# Designing a nanobody against holo-[acyl-carrier-protein] synthase

The target is bacterial holo-[acyl-carrier-protein] synthase, possibly one domain of it.

Target sequence: MLGIDMVNVERIELAIKRRERFLYRVFSPEEIEEVKNRKKFYEALAGKFACKEAVIKALGGGLSPKDISVMHREDGSPYIILSDRARKKFESFMVNSIVVSISHDGGFAIAVAMLEKEVI

Starting nanobody, numbered sequentially along the chain: EVQLVESGGGLVQAGGSLRLSCVASGILLDDDFMAWYRQPPGNERDWVATILFDSPTYADSVKGRFTVSRDNAKNTLYLQMNSLEPEDTATYYCWDDLDEIWGQGTLVTVSS

The two are predicted to dock like this:
């Protein structure tokens, strides 16, 4: 149970600038608040977006980006918060956890999501 | 006014192919999360495929047989369905996640 996604930061920036609704439909208020004053605002959002996609892929698809909230601990490490719909899908896999990692380079964001599958 | 209109459904024999279209008006699809769902007779609506930017994902039941794509010049989402099985019989709906809009649906019937 592994998901990976890579996204072009500029594509996120253009999507938001073309239609501001993209921002509010993809990201929760909490996610936006976390990064709104960052110098690299669009890079931070692209990281969250890639992470949402990685988690959705790891969960077998059928979820919206808004079903996955990507937040950061004080040490900067990412973690996720699942909607009720996403949590039910996660529980169906009978796994202990979802772990995520995000990296940025060269105008791209990449994220990995891994489910630790529990042996019955 | 934002509308999604599906077309391309019909009767097809098992093993056959169909291509569904979902034409959008009132919005541009090029950045939207678009999805296909299907509702088998007497059942709930099931997820089939999603496309986000250029990244498609598929339900396990359709992987390798169905392909979702979009043509931004035509503002259209497609679902190419190959190797159809009777279990694929359903009304197929397209969904725009950003605007939270369903199309009207197009019926696909796969006979054995």
């Amino acid at each position: 149970m592994l998901g990976i996604d890579m996204v072009n930061v500029e594509r996120i920036e253009l999507a938001i600038k073309r239609r501001e609704r993209f921002l509010y439909r993809v990201f929760s208020p909490e996610e936006i608040e976390e990064v709104k004053n960052r110098k690299k605002f669009y890079e931070a959002l692209a990281g969250k977006f890639a992470c949402k996609e990685a988690v959705i892929k790891a969960l077998g698809g059928g979820l919206s980006p808004k079903d996955i909230s990507v937040m950061h601990r004080e040490d900067g490490s990412p973690y996720i918060i699942l909607s009720d719909r996403a949590r039910k899908k996660f529980e169906s896999f009978m796994v202990n956890s979802i772990v995520v990692s995000i990296s940025h380079d060269g105008g791209f964001a990449i994220a990995v999501a891994m489910l630790e599958k529990e042996v019955i | 006014e934002v509308q999604l209109v599906e077309s391309g459904g019909g009767l097809v024999q098992a093993g056959g192919s169909l291509r569904l279209s979902c034409v959008a008006s009132g919005i541009l699809l090029d950045d939207d999360f678009m999805a296909w769902y299907r509702q088998p007779p007497g059942n709930e609506r099931d997820w089939v495929a999603t496309i986000l930017f250029d990244s498609p994902t598929y339900a396990d039941s359709v992987k390798g047989r169905f392909t979702v794509s979009r043509d931004n010049a035509k503002n259209t989402l497609y679902l190419q369905m190959n190797s159809l099985e009777p279990e694929d019989t359903a009304t197929y709906y397209c969904w725009d996640d950003l605007d939270e809009i369903w199309g009207q649906g197009t019926l696909v019937t796969v006979s054995s």

Everything below is computed, not measured: both the structures and the effects on binding come from modelled complexes.

## 1. Asp30, Phe53 and Leu98

The starting design is the first running best. The replacements are p.Asp30Glu in CDR1, p.Phe53Gln in CDR2 and p.Leu98Glu in CDR3. In the binder, Asp30 forms a salt bridge with target Arg18. Phe53 lies against target Arg11, Ile12, Phe22 and Phe49, while Leu98 contacts Phe22 and Arg25 and its backbone hydrogen-bonds to Arg25.

The result is a large predicted loss, and the running best stays. The model finds no reliable placement for the variant, so its new contacts cannot be read. One likely factor is that Gln53 and Glu98 put polar or charged groups where nonpolar ones met Phe22, but the three replacements are not separated.

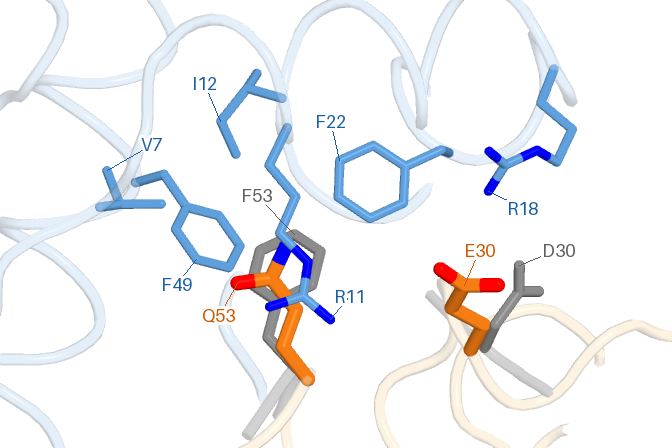
Binder replacements p.Phe53Gln and p.Asp30Glu laid onto the earlier pose, old side chains gray and new ones orange, with target Val7, Arg11, Ile12, Arg18, Phe22 and Phe49 in blue. Here and below, any dashes link polar atoms that lie close in one sampled model; the text follows the consensus of the predictions, so the two can differ.

## 2. Leu28, Leu52 and Thr57

This round combines p.Leu28Ser in CDR1 with p.Leu52Tyr and p.Thr57Phe in CDR2. Leu28 uses its backbone to hydrogen-bond to target Arg19. Leu52 packs against Phe49 and Glu53, and Thr57 against Lys57.

Predicted affinity is essentially unchanged, so the running best stays. Ser28 keeps the backbone bond. Tyr52 gives up Phe49 but reaches Ser64 and Pro65, and its side chain hydrogen-bonds to the backbone of Leu63. Phe57 adds Ile56 and Gly61. Meanwhile binder Asp97 loses its hydrogen bond to Ser64, and binder Arg70 comes near target Arg11, a like charge. These losses may offset the added aromatic contact.

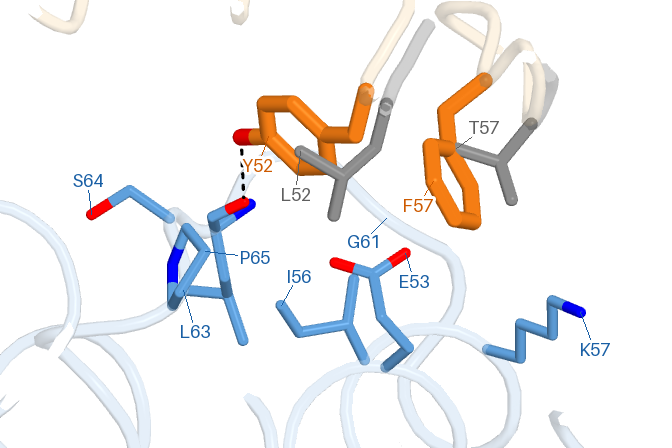
Binder replacements p.Leu52Tyr and p.Thr57Phe beside target Glu53, Ile56, Lys57, Gly61, Leu63, Ser64 and Pro65.

## 3. Leu28, Ser55 and Asp99

The replacements are p.Leu28Val in CDR1, p.Ser55Arg in CDR2 and p.Asp99Pro in CDR3. Leu28 again contributes its backbone bond to target Arg19. Ser55 makes only marginal contact with Asp5 and Lys57, whereas Asp99 forms salt bridges with Arg19 and Arg21.

Predicted affinity decreases sharply, and the running best stays. The modelled complex is too uncertain to show what replaces the old contacts. Proline cannot supply the negative charge that Asp99 offered the two arginines, which may contribute, though the combination hides each replacement's share.

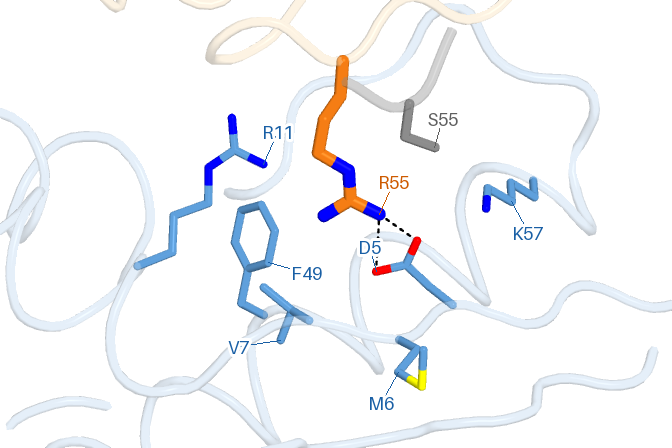
Binder replacement p.Ser55Arg near target Asp5, Met6, Val7, Arg11, Phe49 and Lys57.

## 4. Asp97 and Leu98

Two neighbors in CDR3 change together: p.Asp97Glu and p.Leu98Gly. Asp97 hydrogen-bonds to target Ser64. Leu98 packs on Phe22 and Arg25 and holds Arg25 through its backbone.

This brings another large predicted loss, and the running best is kept. No dependable interface emerges from the model. Glycine has no side chain to cover Phe22, a plausible part of the problem, but the longer acid at 97 may matter too.

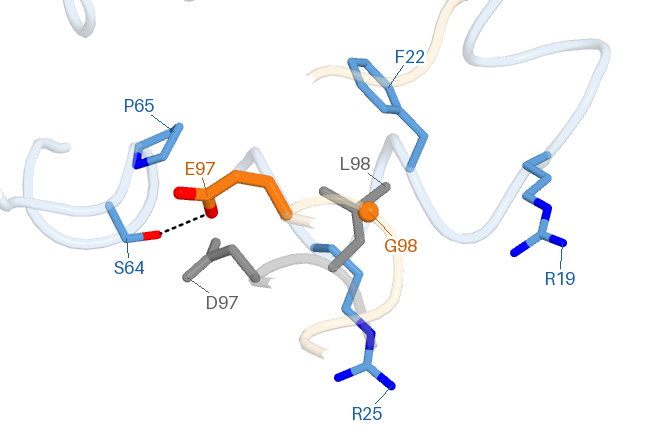
Binder replacements p.Asp97Glu and p.Leu98Gly, with target Arg19, Phe22, Arg25, Ser64 and Pro65.

## 5. Phe33, Leu52 and Leu98

Here p.Phe33Val in CDR1 joins p.Leu52Phe in CDR2 and p.Leu98Glu in CDR3. Phe33 packs against target Phe22, Val26, Phe49 and Pro65. Leu52 touches Phe49 and Glu53, and Leu98 sits on Phe22 and Arg25.

The round ends in a predicted loss, leaving the running best in place. Val33 has no lasting contact with the target, while Phe52 and Glu98 retain the contacts of the residues they replace. Binder Phe53 also gains Ala15. A charged side chain at 98 may suit the nonpolar face of Phe22 less well than leucine, but the contacts do not isolate a cause.

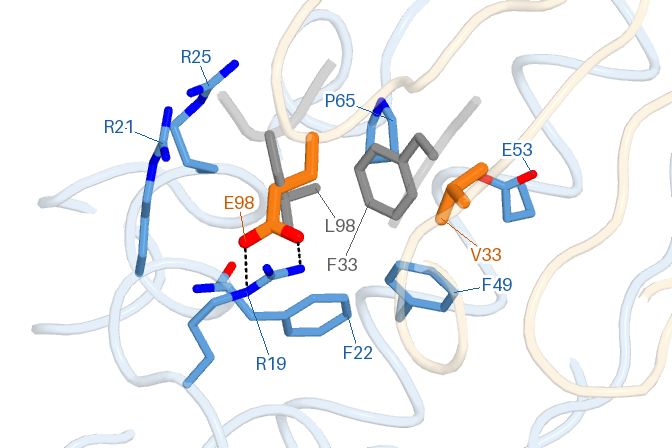
Binder replacements p.Leu98Glu and p.Phe33Val around target Arg19, Arg21, Phe22, Arg25, Phe49, Glu53 and Pro65.

## 6. Phe33, Phe53 and Leu98

The replacements are p.Phe33Tyr in CDR1, p.Phe53Leu in CDR2 and p.Leu98Trp in CDR3. The old Phe33 and Phe53 both pack against target Phe22 and Phe49, Phe53 also covering Arg11 and Ile12. Leu98 covers Phe22 and Arg25.

There is no clear predicted change, and the running best stands. Tyr33 moves to Leu63, Ser64 and Pro65, with a side-chain hydrogen bond to the backbone of Leu63. Leu53 loses only Ile12, and Trp98 adds Val26. Binder Asp32 gains a salt bridge with Arg21, but binder Glu100 loses its salt bridge with Arg25. That exchange of charge pairs may help explain the balance.

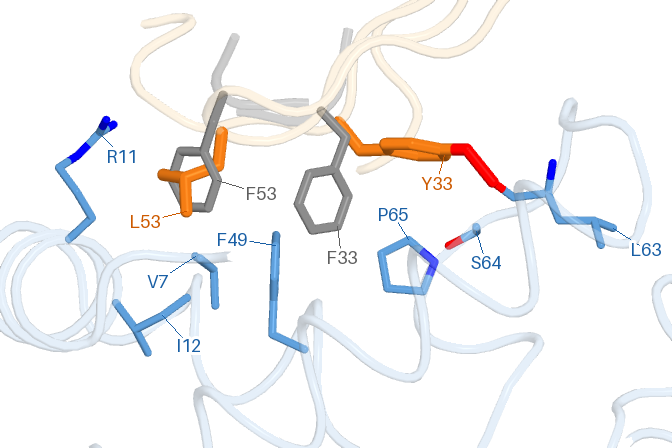
Binder replacements p.Phe53Leu and p.Phe33Tyr beside target Val7, Arg11, Ile12, Phe49, Leu63, Ser64 and Pro65.

## 7. Leu28, Asp30 and Asp99

This set is p.Leu28Asp and p.Asp30Glu in CDR1, with p.Asp99Asn in CDR3. Leu28 bonds to target Arg19 through its backbone, Asp30 pairs with Arg18, and Asp99 pairs with Arg19 and Arg21.

Predicted affinity increases, and all three replacements enter the running best. Asp28 keeps the backbone bond. Glu30 packs on Arg18 and adds a backbone hydrogen bond to Arg19, while Asn99 is left with slight contact to its former partners. An added negative charge at 28, close to Arg18 and Arg19, is a reasonable explanation, although it is not tested alone.

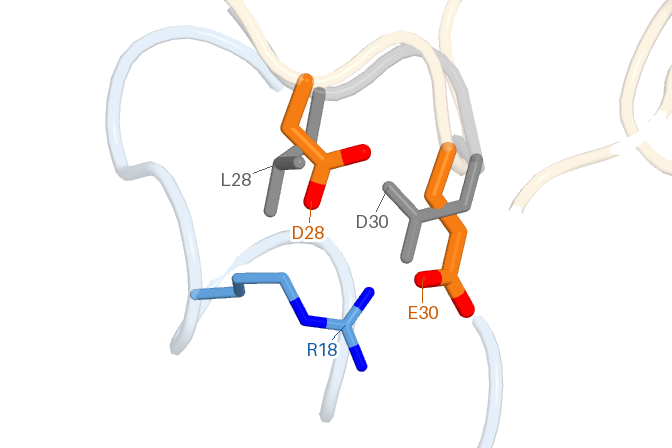
Binder replacements p.Asp30Glu and p.Leu28Asp near target Arg18.

## 8. Glu30, Asp31 and Asp54

Three acids are replaced: p.Glu30Arg and p.Asp31Arg in CDR1, and p.Asp54Leu in CDR2. In the running best, Glu30 packs on target Arg18, Asp31 forms salt bridges with Arg11 and Arg18 and touches Ala15, and Asp54 pairs with Arg11.

A large predicted loss follows, so the running best is retained. The variant's position on the target cannot be trusted. The likely reason is electrostatic: two new arginines would face target arginines, and leucine cannot replace the charge of Asp54.

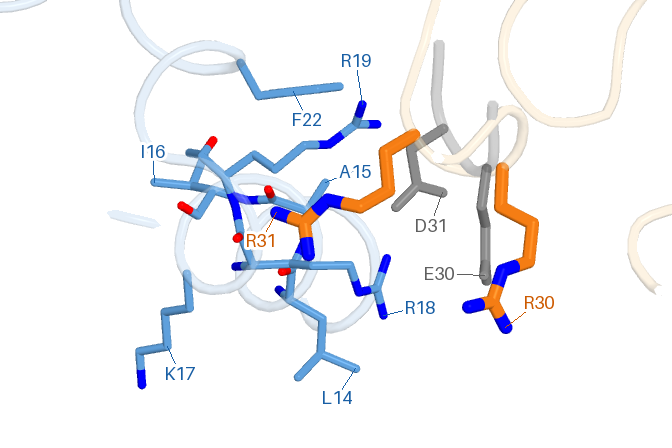
Binder replacements p.Asp31Arg and p.Glu30Arg laid onto the earlier pose, with target Leu14, Ala15, Ile16, Lys17, Arg18, Arg19 and Phe22.

## 9. Ser55, Thr57 and Asp97

The replacements are p.Ser55Tyr and p.Thr57Ser in CDR2 and p.Asp97Glu in CDR3. Ser55 hydrogen-bonds to target Lys57, which Thr57 also packs against. Asp97 bonds to Ser64 and forms a salt bridge with Arg25.

Predicted affinity decreases, and the running best does not change. Tyr55 gains Asp5, Phe49 and Glu53, and the Ser57 side chain bonds to the backbone of Leu63. Glu97 keeps Arg25 but loses Ser64. The whole binder shifts, and binder Asp31 loses Arg18 and Ala15. The larger side chains at 55 and 97 may favor that shift, at the expense of CDR1 contacts.

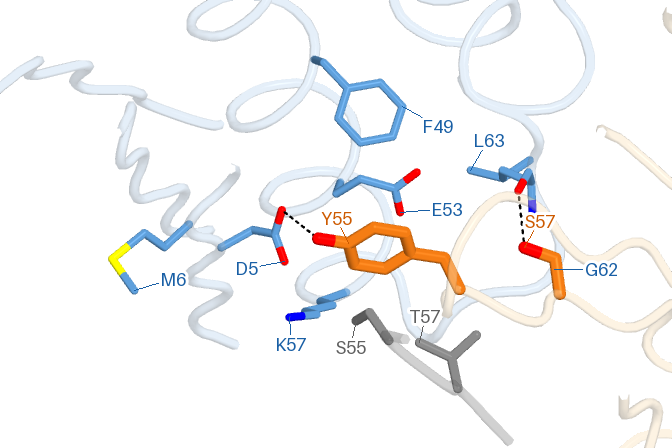
Binder replacements p.Ser55Tyr and p.Thr57Ser, with target Asp5, Met6, Phe49, Glu53, Lys57, Gly62 and Leu63.

## 10. Glu30, Asp31 and Phe53

This round brings p.Glu30Tyr and p.Asp31Trp in CDR1 together with p.Phe53Tyr in CDR2. Glu30 lies on target Arg18, Asp31 pairs with Arg11 and Arg18, and Phe53 packs against Val7, Arg11, Ile12, Phe22 and Phe49.

The model predicts a severe loss of affinity, and the running best remains. Tyr30 packs on Ala15 and Arg18, but Trp31 reaches only Ala15, and Tyr53 keeps only Arg11 and Phe49. Aromatic surface probably does not compensate for the two negative charges removed from beside the arginines, though the reduced contact at 53 may also count.

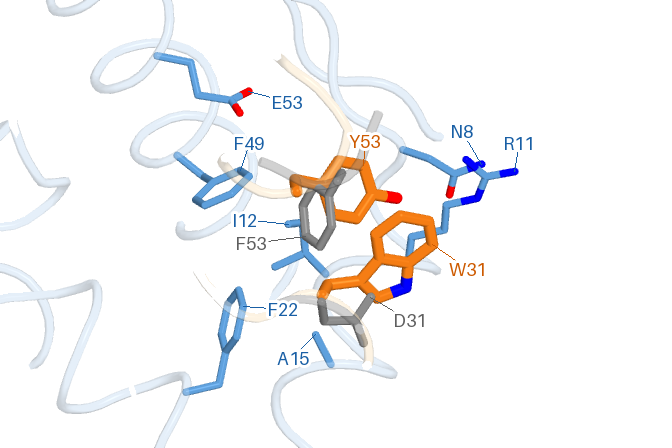
Binder replacements p.Phe53Tyr and p.Asp31Trp around target Asn8, Arg11, Ile12, Ala15, Phe22, Phe49 and Glu53.

## 11. Ser55, Asp97 and Glu100

The replacements are p.Ser55Gln in CDR2, with p.Asp97Gln and p.Glu100Asp in CDR3. Ser55 bonds to target Lys57. Asp97 engages Ser64 and Arg25, and Glu100 forms another salt bridge with Arg25.

The outcome is a predicted loss, with the running best unchanged. The binder settles in a shifted position. Gln55 packs on Arg11, Gln97 bonds to Ser64 through its backbone, and Asp100 pairs with Arg85 instead of Arg25. Binder Asp31 loses its salt bridge with Arg11. Neutral Gln97 cannot form the old charge pair with Arg25, which may weaken this edge of the interface.

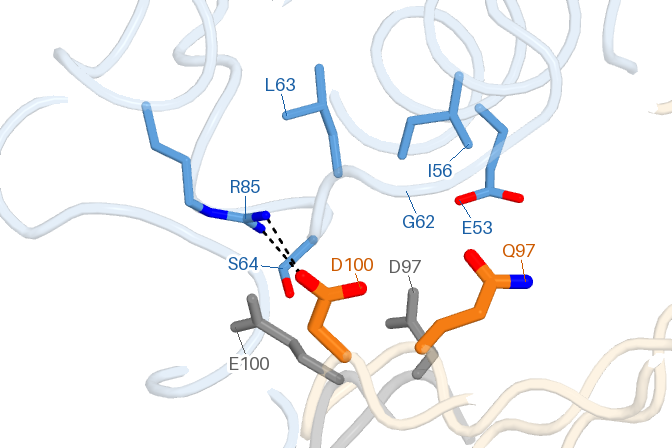
Binder replacements p.Asp97Gln and p.Glu100Asp in the new pose with the old binder laid onto it, beside target Glu53, Ile56, Gly62, Leu63, Ser64 and Arg85.

## 12. Phe53, Pro56 and Leu98

Now p.Phe53Leu and p.Pro56Lys in CDR2 are combined with p.Leu98Phe in CDR3. Phe53 packs against target Val7, Arg11, Ile12, Phe22 and Phe49. Pro56 has no lasting target contact, and Leu98 packs on Arg25.

Predicted affinity increases, and the three replacements are carried forward. Leu53 retains Arg11, Phe22 and Phe49, and Lys56 remains without steady contact. Phe98 spreads over Arg21, Phe22, Arg25 and Val26. This broader nonpolar, aromatic contact is the likeliest contributor visible in the model, but the round does not isolate it.

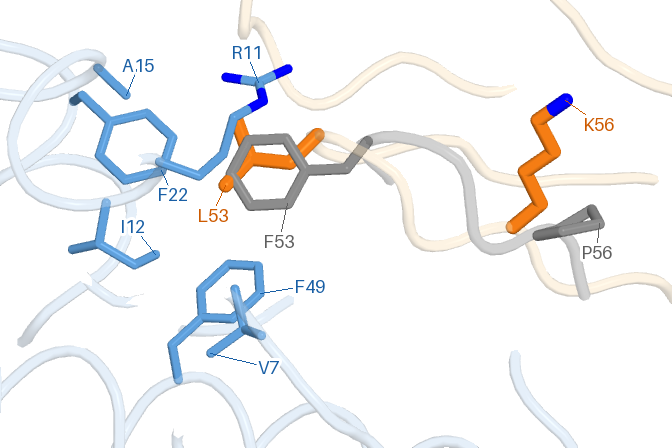
Binder replacements p.Phe53Leu and p.Pro56Lys, with target Val7, Arg11, Ile12, Ala15, Phe22 and Phe49.

## 13. Phe33, Leu53 and Asp54

The replacements are p.Phe33Val in CDR1, with p.Leu53Trp and p.Asp54Tyr in CDR2. Phe33 now packs on target Ser64 and Pro65. Leu53 covers Arg11, Phe22 and Phe49, and Asp54 forms a salt bridge with Arg11.

A predicted loss results, and the running best holds. Val33 keeps Pro65 alone. Trp53 regains Ile12, but Tyr54 has little contact with Arg11, and binder Asp31 loses its salt bridge to that same arginine. The loss of negative partners for Arg11 probably outweighs the larger nonpolar surface at 53.

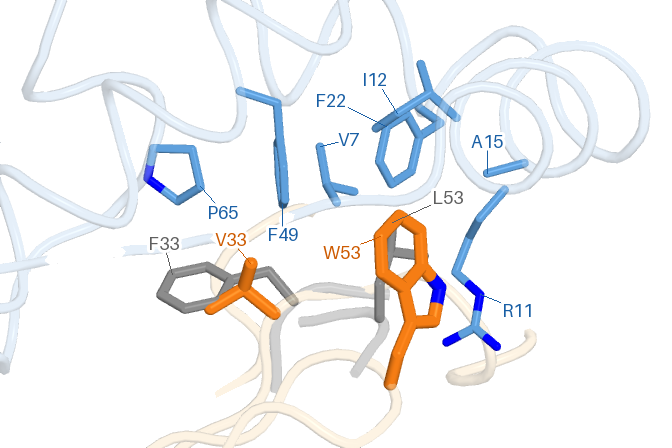
Binder replacements p.Leu53Trp and p.Phe33Val near target Val7, Arg11, Ile12, Ala15, Phe22, Phe49 and Pro65.

## 14. Asp28, Glu30 and Phe33

All three replacements lie in CDR1: p.Asp28Leu, p.Glu30Asp and p.Phe33Tyr. Asp28 forms salt bridges with target Arg18 and Arg19. Glu30 packs on Arg18 and bonds to both arginines through its backbone, while Phe33 rests on Ser64 and Pro65.

Predicted affinity falls, and the running best stays as it is. Leu28 has only faint contact with Arg19. Asp30 turns to Arg19 with a salt bridge, and Tyr33 adds Leu63, including a side-chain bond to its backbone. The missing charge at 28 is a plausible cause, since leucine cannot pair with either arginine.

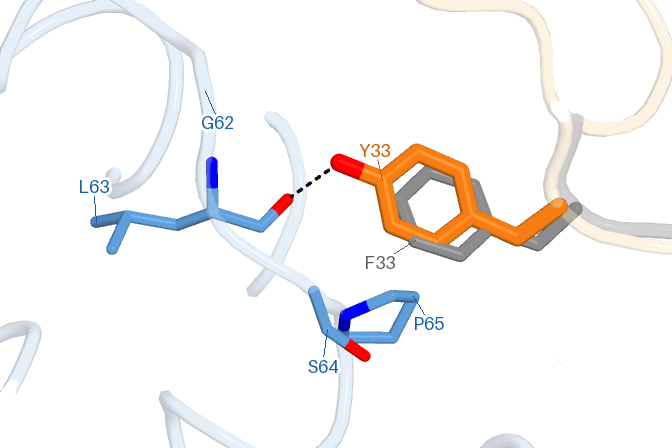
Binder replacement p.Phe33Tyr beside target Gly62, Leu63, Ser64 and Pro65.

## 15. Phe33 and Glu100

Two replacements are made, p.Phe33Ser in CDR1 and p.Glu100Lys in CDR3. Phe33 packs on target Ser64 and Pro65, and Glu100 forms a salt bridge with Arg25.

The model gives a predicted gain, and both replacements join the running best. Ser33 makes no lasting contact, and Lys100 has only a slight one with Ser64. Nearby, binder Asp97 exchanges its links to Arg25 for a hydrogen bond to Ser64, while Phe98 gains a backbone bond to Arg25. The contacts do not fully explain why removing a nonpolar contact and a salt bridge should help.

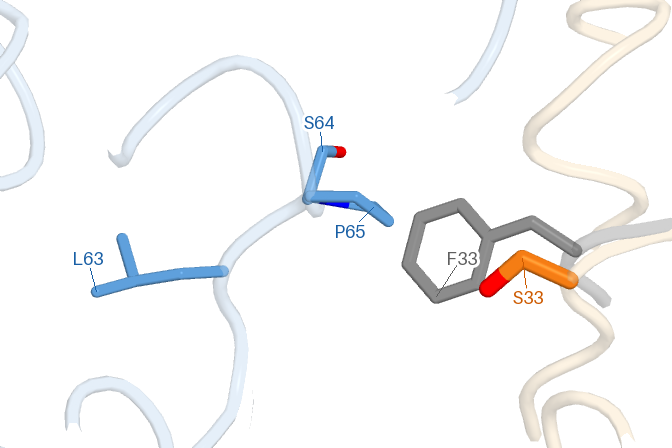
Binder replacement p.Phe33Ser near target Leu63, Ser64 and Pro65.

## 16. Leu53, Ser55 and Asp97

The replacements are p.Leu53Met and p.Ser55Trp in CDR2 and p.Asp97Gly in CDR3. Leu53 packs on target Arg11, Phe22 and Phe49. Ser55 hydrogen-bonds to Asp5 and Glu53, and Asp97 bonds to Ser64.

Predicted affinity drops heavily, so the running best is not replaced. Its rival has no well-defined modelled interface. Trp55 is far larger than serine and Gly97 has no side chain to offer Ser64. Either could contribute, and the shares cannot be divided.

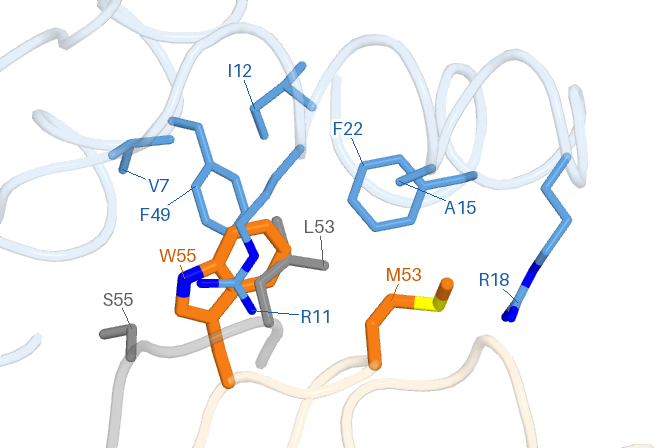
Binder replacements p.Ser55Trp and p.Leu53Met, with target Val7, Arg11, Ile12, Ala15, Arg18, Phe22 and Phe49.

## 17. Asp32 and Asp97

This round pairs p.Asp32Asn in CDR1 with p.Asp97Tyr in CDR3. Asp32 forms salt bridges with target Arg19 and Arg21, and Asp97 hydrogen-bonds to Ser64.

The change produces a predicted loss, and the running best is kept. Asn32 has no steady contact, and Tyr97 packs on Leu63 in place of the bond to Ser64. Binder Glu30 also loses its backbone bonds to Arg18 and Arg19. Neutral asparagine cannot form the salt bridges of Asp32, a likely part of the loss.

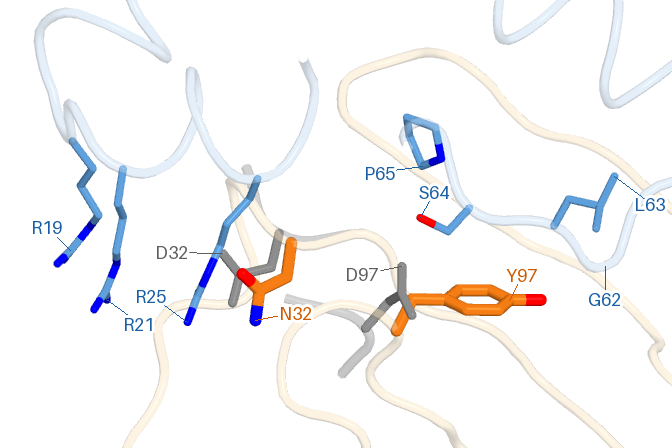
Binder replacements p.Asp97Tyr and p.Asp32Asn around target Arg19, Arg21, Arg25, Gly62, Leu63, Ser64 and Pro65.

## What this target wants from a binder

The overall best is the design from round 15, with a large predicted gain over the start and a confidently modelled interface.

Final nanobody: EVQLVESGGGLVQAGGSLRLSCVASGIDLEDDSMAWYRQPPGNERDWVATILLDSKTYADSVKGRFTVSRDNAKNTLYLQMNSLEPEDTATYYCWDDFNKIWGQGTLVTVSS

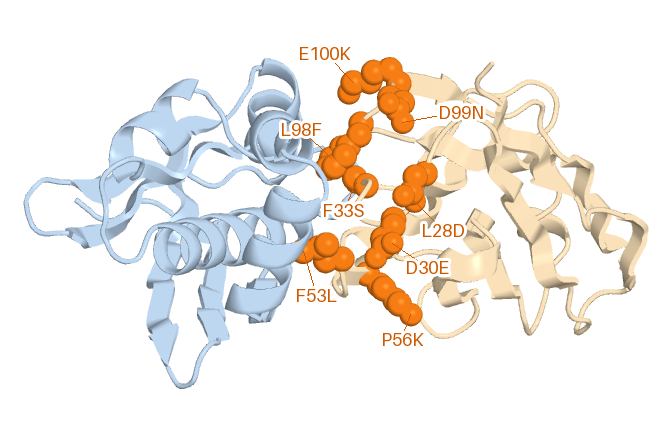
The whole final complex, target pale blue and binder pale orange, with the side chains that differ from the start shown as orange spheres.

The predictions favor an acidic CDR1 against the target's arginines. In the final model, binder Asp28, Glu30, Asp31 and Asp32 together engage Arg11, Arg18, Arg19 and Arg21. Arginine or an aromatic at 30 and 31 accompanies large predicted losses, and neutral asparagine at 32 a smaller one. Glutamate at 30 appears in both a losing and a winning combination, so its own value is unsettled.

Position 53 favors a compact nonpolar residue against Arg11, Phe22 and Phe49. Leucine fares well, while glutamine, tyrosine, tryptophan and methionine all appear in losing sets. Position 98 favors a large nonpolar side chain over Phe22, Arg25 and Val26. Phenylalanine is in a winning set and tryptophan in a neutral one, but glutamate and glycine only in losing ones.

Small Ser55 and acidic Asp97 are best left alone: every replacement tried at either position belongs to a losing round. In the final model Ser55 bonds to Asp5 and Glu53, and Asp97 to Ser64. Asp54 also loses in both rounds that change it, though it has no listed contact in the final model.

Negative charge is not needed everywhere. Asn99 and Lys100 both arrive in winning combinations, and Ser33 shows that an aromatic at 33 is dispensable in this context. Because nearly every lesson comes from combined replacements, each is a predicted preference to test singly, not a rule.